# Nanobody design against a Thiocapsa rosea UDP binding domain

The target was a UDP binding domain-containing protein from Thiocapsa rosea, and the sequence used may be just one domain of it. The binder was a 115-residue nanobody (VHH).

Target sequence: MLNNSIGVCNSRVLVLGFAFKENCPDLRNTRVIDIIQALREYNIAVDCYDPWIDRTEAKQEYGLDCLPEAPAPGSYDAVILAVAHRDFIAMGATGIRNWAKPTSILYDVKSVLPVGSVDGRL

Starting nanobody: QVQLQESGGGLVQPGGSLRLSCAASGSISDFYALGWYRQPPGKQREWVATITRDGYPAYADSVKGRFAISRDNAKNTVYLQMNDLKPEDTAVYYCNAEGERRNSWGQGTQVTVSS

A model of the two together, with the target as the first chain:
């Protein structure tokens, strides 16, 4: 079985959520930075989108340039739902996958999406 | 698998309104998310609006404040009220129902916003 992150050096990954917890703008003690840093150690291109957080604070406190707006459709090889903001829950797996390529991988870290709709949970 | 049928599309001038309907062949109360997607000419399909089982709506930034999604479980229908339409809203609009094990799509309805 091939790794779901096949072509690690060429992969683009979208991480959804950066806040410490869902439905909150608080960045203090977020563990999402650890996920992002781990991916980047494999030379994976990682973007992060969180509509709740202050992007200036994320840059100042963590050195992370979060996306200013939702990305274009079909942009990513994989999507990681790291923080279960209600914005993301309401989109559902179908809406989230719309940001990714047709053969993409969706990881549901928080186990909040339908089991049959995701490829993995961390 | 539930069948979905969109209606209410058409030609409208900028600033106008349309109401799309999506009729399901069976109960929509079991679906995790119900929503609308659109495919503009020459572009990939994009998310427009979704409403959860418990009635929580979410919208793409490009339509927020202009579009309203609603559901009527008794009629097995999802609606999209589109106000203040712009030429960039021109697309084929698709209804989607996401369930625990299956994902259903309608055939699409054309919306054209042109002066």
């Amino acid at each position: 079985m091939l790794n779901n992150s096949i072509g690690v050096c060429n992969s683009r990954v979208l991480v959804l959520g950066f806040a410490f917890k869902e439905n909150c703008p608080d960045l203090r003690n977020t563990r999402v930075i650890d996920i992002i840093q781990a991916l980047r150690e494999y030379n994976i291109a990682v973007d992060c989108y969180d509509p709740w957080i202050d992007r200036t604070e994320a840059k100042q406190e963590y050195g992370l340039d979060c996306l200013p707006e939702a990305p274009a459709p079909g942009s990513y090889d994989a999507v990681i739902l790291a923080v279960a903001h209600r914005d993301f829950i309401a989109m559902g797996a179908t809406g989230i996958r719309n940001w990714a390529k047709p053969t993409s991988i969706l990881y549901d870290v928080k186990s909040v999406l339908p089991v049959g709709s995701v490829d993995g949970r961390l | 698998q539930v069948q979905l049928q969109e209606s209410g599309g058409g030609l409208v001038q900028p600033g106008g309104s349309l109401r799309l309907s999506c009729a399901a062949s069976g109960s929509i109360s079991d679906f995790y998310a119900l929503g609308w997607y659109r495919q503009p000419p020459g572009k990939q399909r994009e998310w427009v609006a979704t409403i959860t089982r418990d009635g929580y709506p979410a919208y793409a930034d490009s339509v927020k404040g202009r579009f309203a999604i609603s559901r009527d479980n008794a009629k097995n229908t999802v609606y999209l009220q589109m106000n203040d339409l712009k030429p960039e809203d021109t697309a084929v609009y698709y209804c989607n129902a996401e369930g625990e094990r299956r994902n259903s799509w309608g055939q699409g309805t054309q919306v054209t916003v042109s002066s």

The site centred on a helical stretch of the target, around A90 to N98, and the loops near P73 and P114. The starting nanobody covered it with its CDRs and framework residues Y37, Q44, R45, W47 and W105. Numbering is sequential along each chain and follows no antibody scheme.

Every structure and binding outcome here was computed, and none was measured. Each round edited the template, meaning the best design so far, and was compared with it. Edits always refer to the binder.

## Round 1: G99N

G99 in CDR3 only grazed target P114. With G99N in place, the binder was predicted to outperform the starting design. N99 had no steady contact, and binder T50 lost its packing on target M91, so the contacts did not explain the gain. The variant became the template.

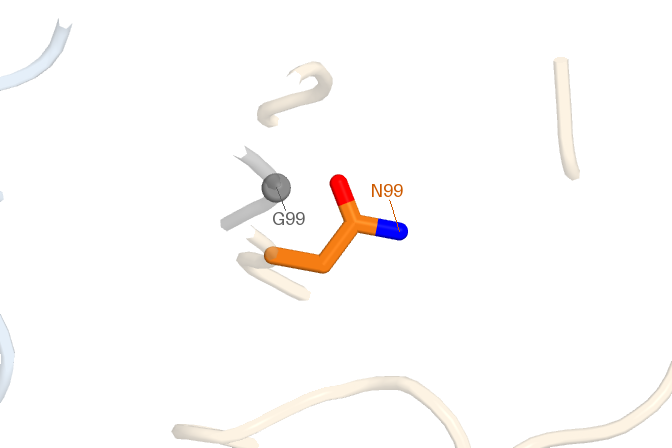
G99N, with the old side chain gray and the new one orange; target residues, blue in these close-ups, are too distant to appear here. Each close-up shows one of several predicted models, with close polar atoms joined by dashes; the text goes by what most predictions agree on, which may be fewer bonds.

## Round 2: Y32L

Y32 in CDR1 packed against target P114. The computed read on Y32L was a probable loss in affinity. The variant could not be placed confidently on the target, which left the reason unclear. The template kept Y32.

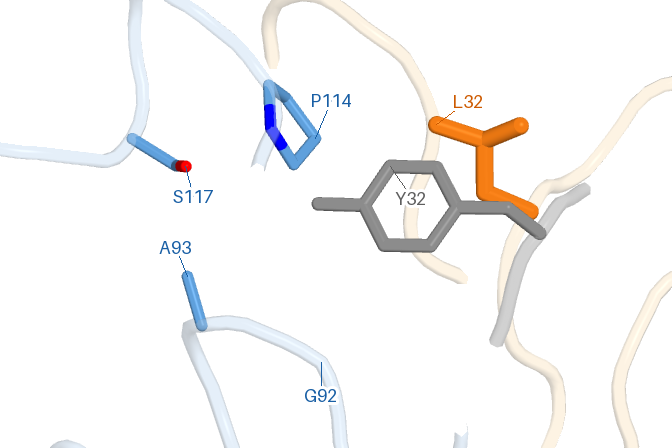
Y32L beside target G92, A93, P114 and S117.

## Round 3: A33I/Y56N/R101Y

A33 in CDR1 brushed target A90, M91 and G92, Y56 in CDR2 packed on target R86 and A90, and R101 in CDR3 had no lasting contact. The predicted consequence of A33I/Y56N/R101Y was strengthened binding.

I33 packed on all three residues that alanine had brushed, Y101 lay against target G116, and N56 only skimmed target A90. Binder W47 gained packing on target G95 and N98, and T50 regained target M91. Small target residues leave room for larger nonpolar groups, which may explain the gain, though no edit was isolated. All three were carried forward.

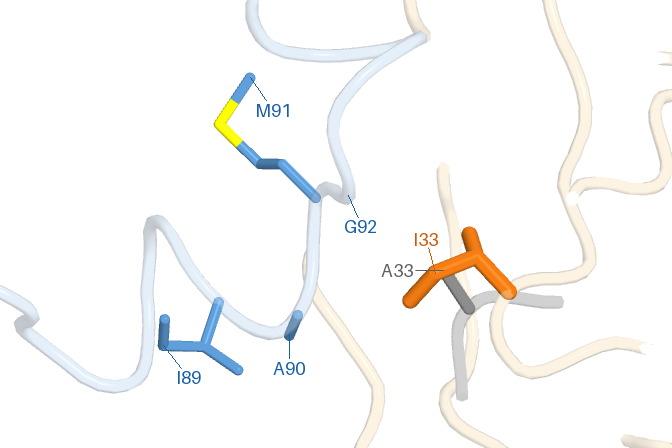
A33I beside target I89, A90, M91 and G92.

## Round 4: P57A/Y101Q/N103G

P57 in CDR2 lightly touched target A90. In CDR3, Y101 packed on target G116 and N103 hydrogen-bonded to target T94. On assessment, the variant was predicted to underperform the template.

A57 and G103 made no steady contacts, and Q101 scarcely reached target G116. Losing a flat ring against glycine, a hydrogen-bonding amide or proline's rigidity could each have contributed. The edits were dropped.

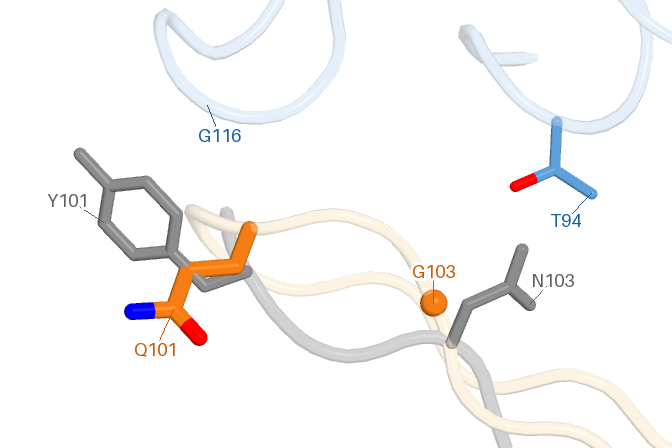
Y101Q and N103G with target T94 and G116.

## Round 5: E100N

E100 in CDR3 packed on target P114 and shared a backbone-to-backbone hydrogen bond with target S117. With E100N in place, the binder was expected to fall behind the template. N100 kept the packing but lost the bond, suggesting that the substitution shifted the loop unfavorably in this background. E100 stayed.

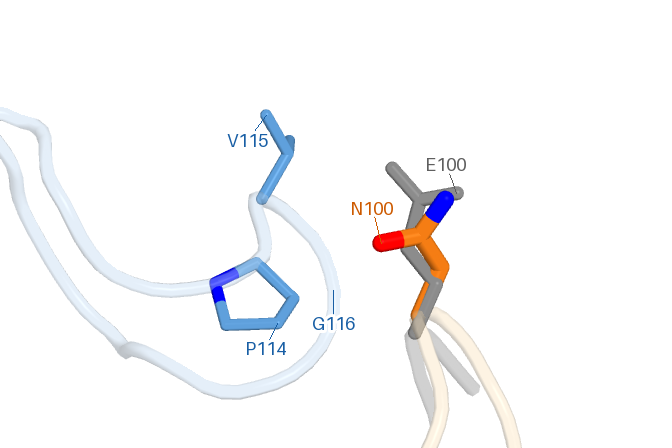
E100N near target P114, V115 and G116.

## Round 6: Y32L/N99G

Y32 packed on target P114, while N99 had no stable partner. The modelling pointed to a probable gain in affinity for Y32L/N99G.

L32 packed on target P114 and G99 grazed it. Binder E98 gained packing on that proline and E46 on target P73, although binder D61 came near the like-charged target E69. Leucine and glycine may together have let CDR1 and CDR3 settle around the proline. The pair reversed the verdicts of rounds 1 and 2, so these positions appeared to depend on their surroundings, which now included the round 3 edits. Both changes entered the template.

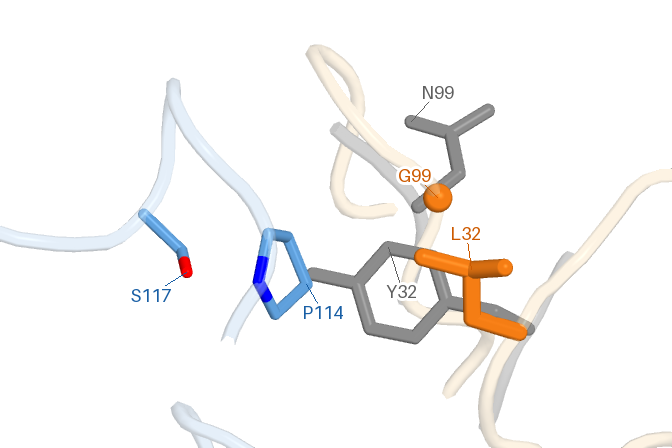
Y32L and N99G with target P114 and S117.

## Round 7: N96T

N96, at the base of CDR3, made only faint contact with target T94. The computed consequence of N96T was greatly weakened binding.

T96 had no steady contact. Binder E46 left target P73, and W47 lost both its packing on target G95 and its backbone hydrogen bond to target N98. These distant losses suggested that asparagine helped position the framework face in a way that shorter, branched threonine could not. The edit was discarded.

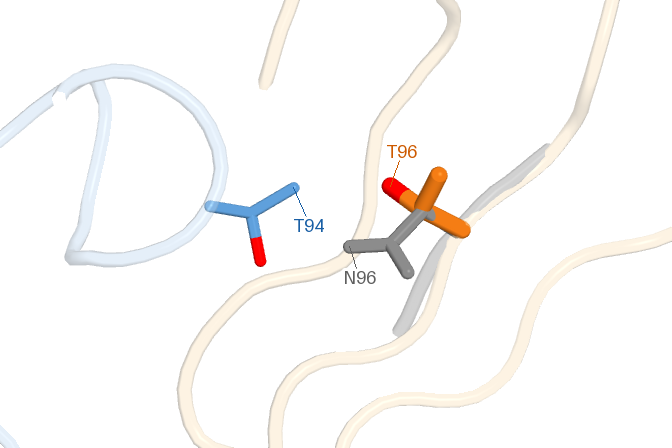
N96T beside target T94.

## Round 8: N96Q/E98P

N96 grazed target T94. E98 in CDR3 packed on target G92, A93 and P114, and hydrogen-bonded to the backbone of A93 and T94 and to the T94 side chain. Once assessed, N96Q/E98P was predicted to fall far short of the template.

No reliable pose emerged. Proline cannot reproduce glutamate's hydrogen bonds and constrains the backbone, a plausible cause, though N96Q may have shared the blame. Neither edit was kept.

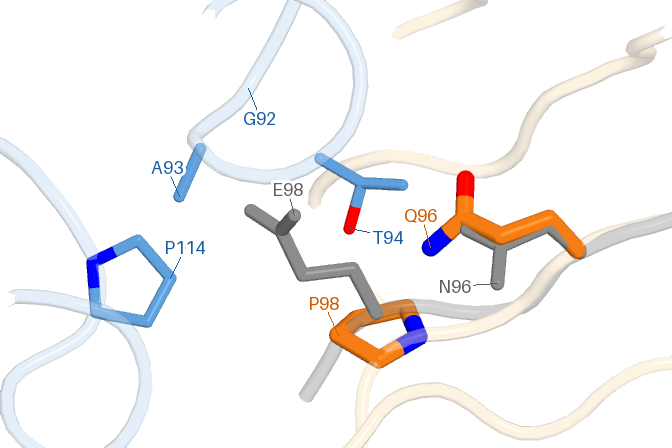
E98P and N96Q laid onto the template's pose, with target G92, A93, T94 and P114.

## Round 9: T50V/A58I/E100Q

In CDR2, T50 hydrogen-bonded to the backbone of target A90 and packed on target M91, while A58 packed on A90. E100 packed on target P114 and V115 and hydrogen-bonded to the backbone of V115 and G116. With T50V/A58I/E100Q in place, the binder was predicted to do far worse than the template.

Its position on the target was uncertain. Valine lacks threonine's hydroxyl and isoleucine might crowd the helix, but the three effects could not be separated. The template stood.

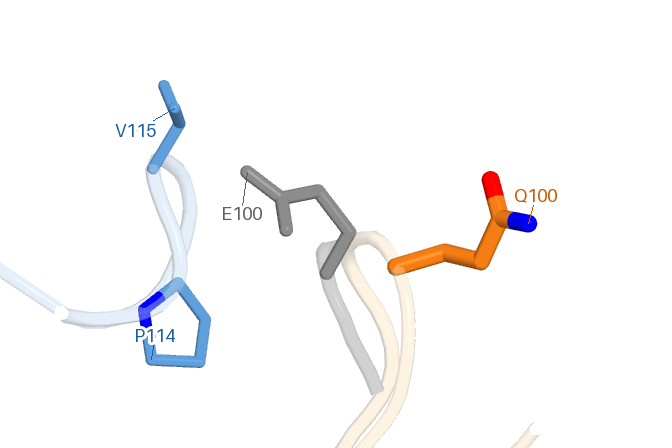
E100Q laid onto the template's pose, with target P114 and V115.

## Round 10: N56T

N56 skimmed target A90. The computed read on N56T was probably no real difference. T56 touched the same residue just as lightly, consistent with an edge position that accepts either small polar side chain. The template retained N56.

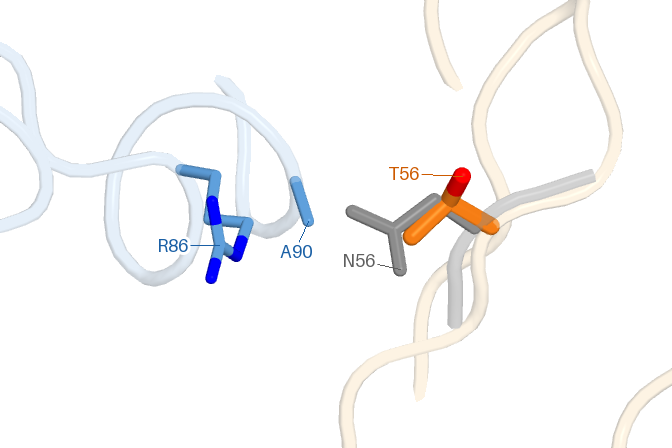
N56T near target R86 and A90.

## Round 11: E98D/E100R/Y101D

E98 held its hydrogen bonds to target A93 and T94, E100 lay along target P114 to G116, and Y101 packed on target V115 and G116. The expected consequence of E98D/E100R/Y101D was much weaker binding.

The model found no convincing pose. Aspartate at 98 may have been too short for the hydrogen bonds, and the other edits put new charges against a largely nonpolar loop. All three were discarded.

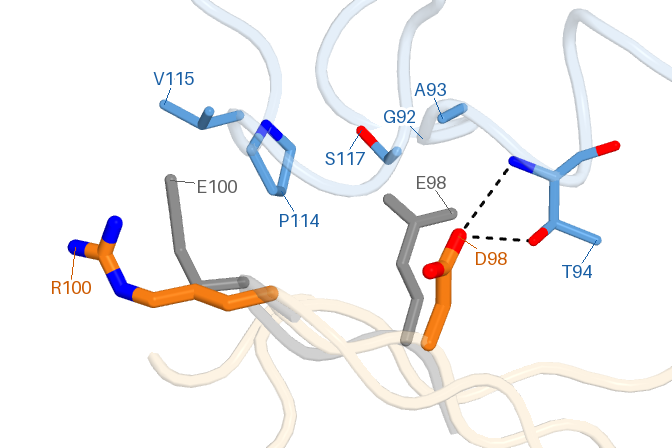
E98D and E100R with target G92, A93, T94, P114, V115 and S117.

## Round 12: L32F

L32 packed on target P114. Assessment of L32F predicted a binder that underperformed the template. F32 still packed on the proline, so the contacts offered no clear explanation, although the ring may have fitted this version of the loops less well. L32 remained.

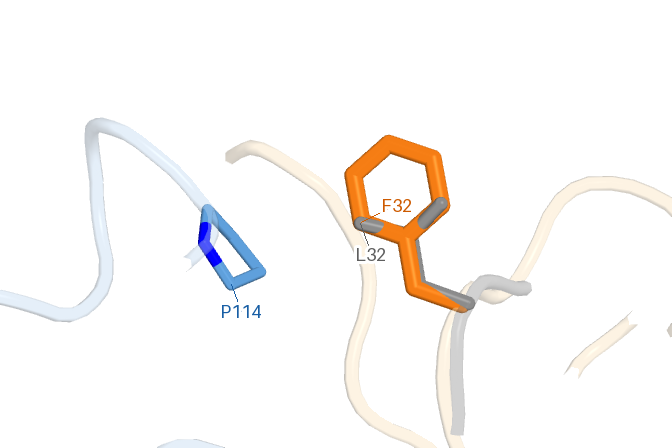
L32F beside target P114.

## Round 13: E100N/R102L

E100 packed on target P114 and V115 and hydrogen-bonded to the backbone of V115 and G116. R102 in CDR3 had no steady contact. With E100N/R102L in place, the binder was predicted to outperform the template.

N100 packed on target V115 and bonded to its backbone, while L102 stayed clear of the target. Binder Y101 gained a backbone-to-backbone bond with target V115, and Q44 a bond to the backbone of target P73, which E46 no longer packed against. CDR3 may have settled better along the loop. E100N alone had fared worse in round 5, but on a different template, so R102L could not be given the credit. Both were carried forward.

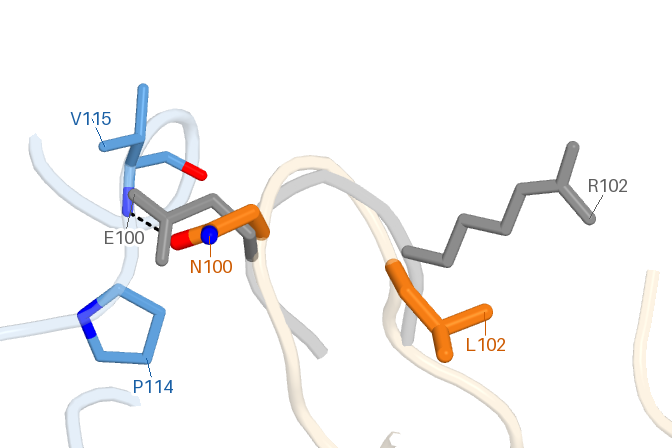
E100N and R102L with target P114 and V115.

## Round 14: L34I/R53D

Neither L34 in CDR1 nor R53 in CDR2 had a lasting target contact. The predicted read on L34I/R53D was essentially unchanged affinity.

The new residues also stayed off the target. Binder I33 traded target A90 for P114, T52 gained packing on target I89, and N56 bonded to the backbone of target R86, apparently without net benefit. The edits were not adopted.

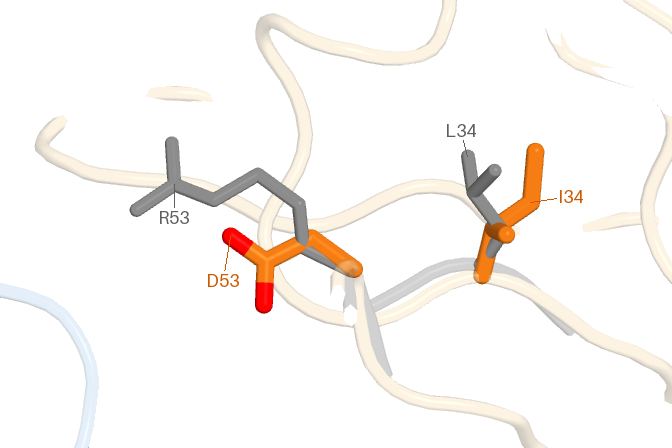
L34I and R53D, with no target residue close enough to be drawn.

## Round 15: I51P/T52S

In CDR2, I51 grazed target A90 and T52 packed on it. The modelled consequence of I51P/T52S was sharply weakened binding. The variant had no dependable pose. Proline may have distorted the strand entering CDR2, and serine lacks threonine's methyl group for packing. The template was unchanged.

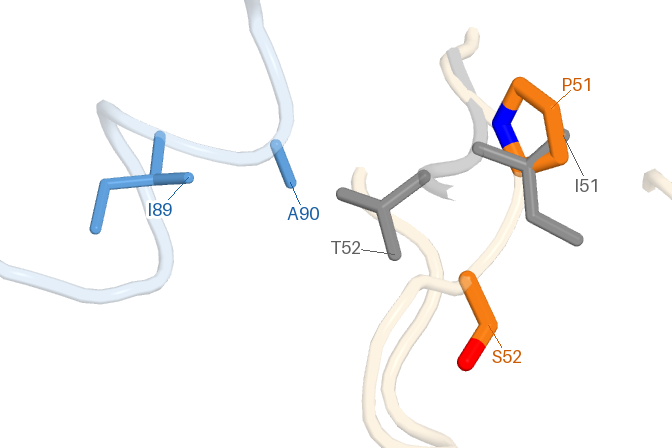
T52S and I51P laid onto the template's pose, with target I89 and A90.

## Round 16: I33L/P57N

I33 packed on target A90 and G92, and P57 lightly touched A90. When assessed, I33L/P57N was predicted to perform far below the template.

L33 only brushed target I89 to G92, and N57 had no steady contact. Binder W47 lost its packing on target G95 and its backbone bond to target N98. Q44 switched its bond from target P73 to G74, and N100 gained a backbone bond with target G116. Leucine's different branching or a more flexible CDR2 may have unseated the binder. Both edits were dropped.

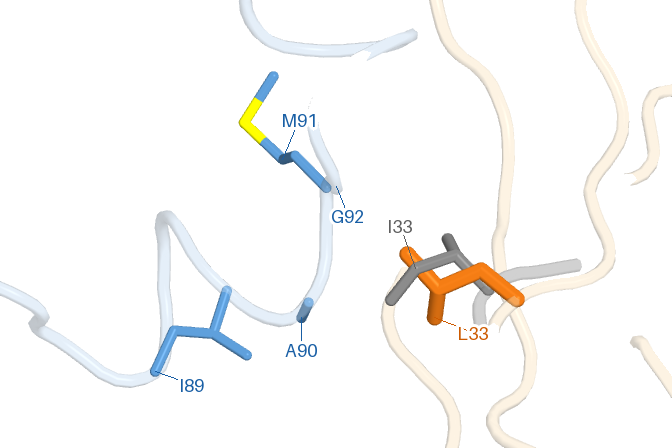
I33L beside target I89, A90, M91 and G92.

## Best design and what the target favors

The best design came from round 13 and carried Y32L/A33I/Y56N/E100N/R101Y/R102L, with position 99 back at glycine. It was predicted to bind far better than the start, with a confidently modelled interface.

Final nanobody: QVQLQESGGGLVQPGGSLRLSCAASGSISDFLILGWYRQPPGKQREWVATITRDGNPAYADSVKGRFAISRDNAKNTVYLQMNDLKPEDTAVYYCNAEGNYLNSWGQGTQVTVSS

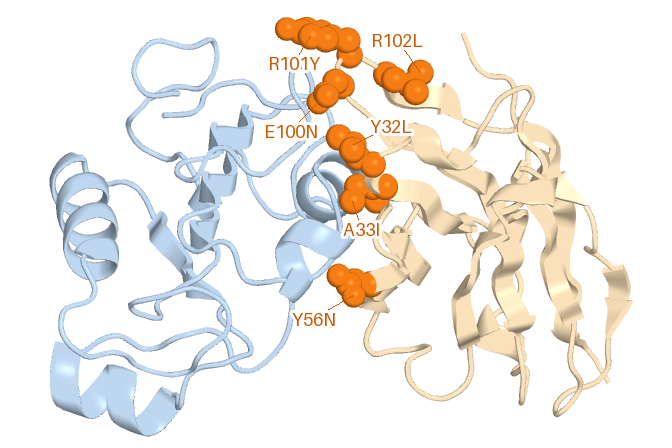
The final complex, with the target pale blue, the binder pale orange and side chains that differ from the start as orange spheres.

The predictions favored close packing and hydrogen bonds to exposed target backbone. On the helical stretch, that meant glutamate at binder 98 reaching target A93 and T94, asparagine at 103 bonding to T94, and threonine at 50 bonding to A90. Branched I33 and small T52 and A58 packed around target A90. In the framework, Y37, W47 and W105 supplied aromatic packing, while R45 and W47 bonded to target N98 and Q44 to target P73.

Along target P114 to G116, the favored combination was leucine at binder 32 with glycine at 99, asparagine at 100 with leucine at 102, and an aromatic ring at 101. Positions 32, 99 and 100 changed their verdicts with context, while 34, 53 and 56 tolerated the substitutions tried in rounds 10 and 14.

The predictions argued against threonine at 96, despite that position's faint contact, and against phenylalanine at 32 in the later template. On the weaker evidence of combined edits, they also disfavored proline at 51 or 98, shortening E98, new charges at 100 and 101, and replacing I33, T50, P57 or N103.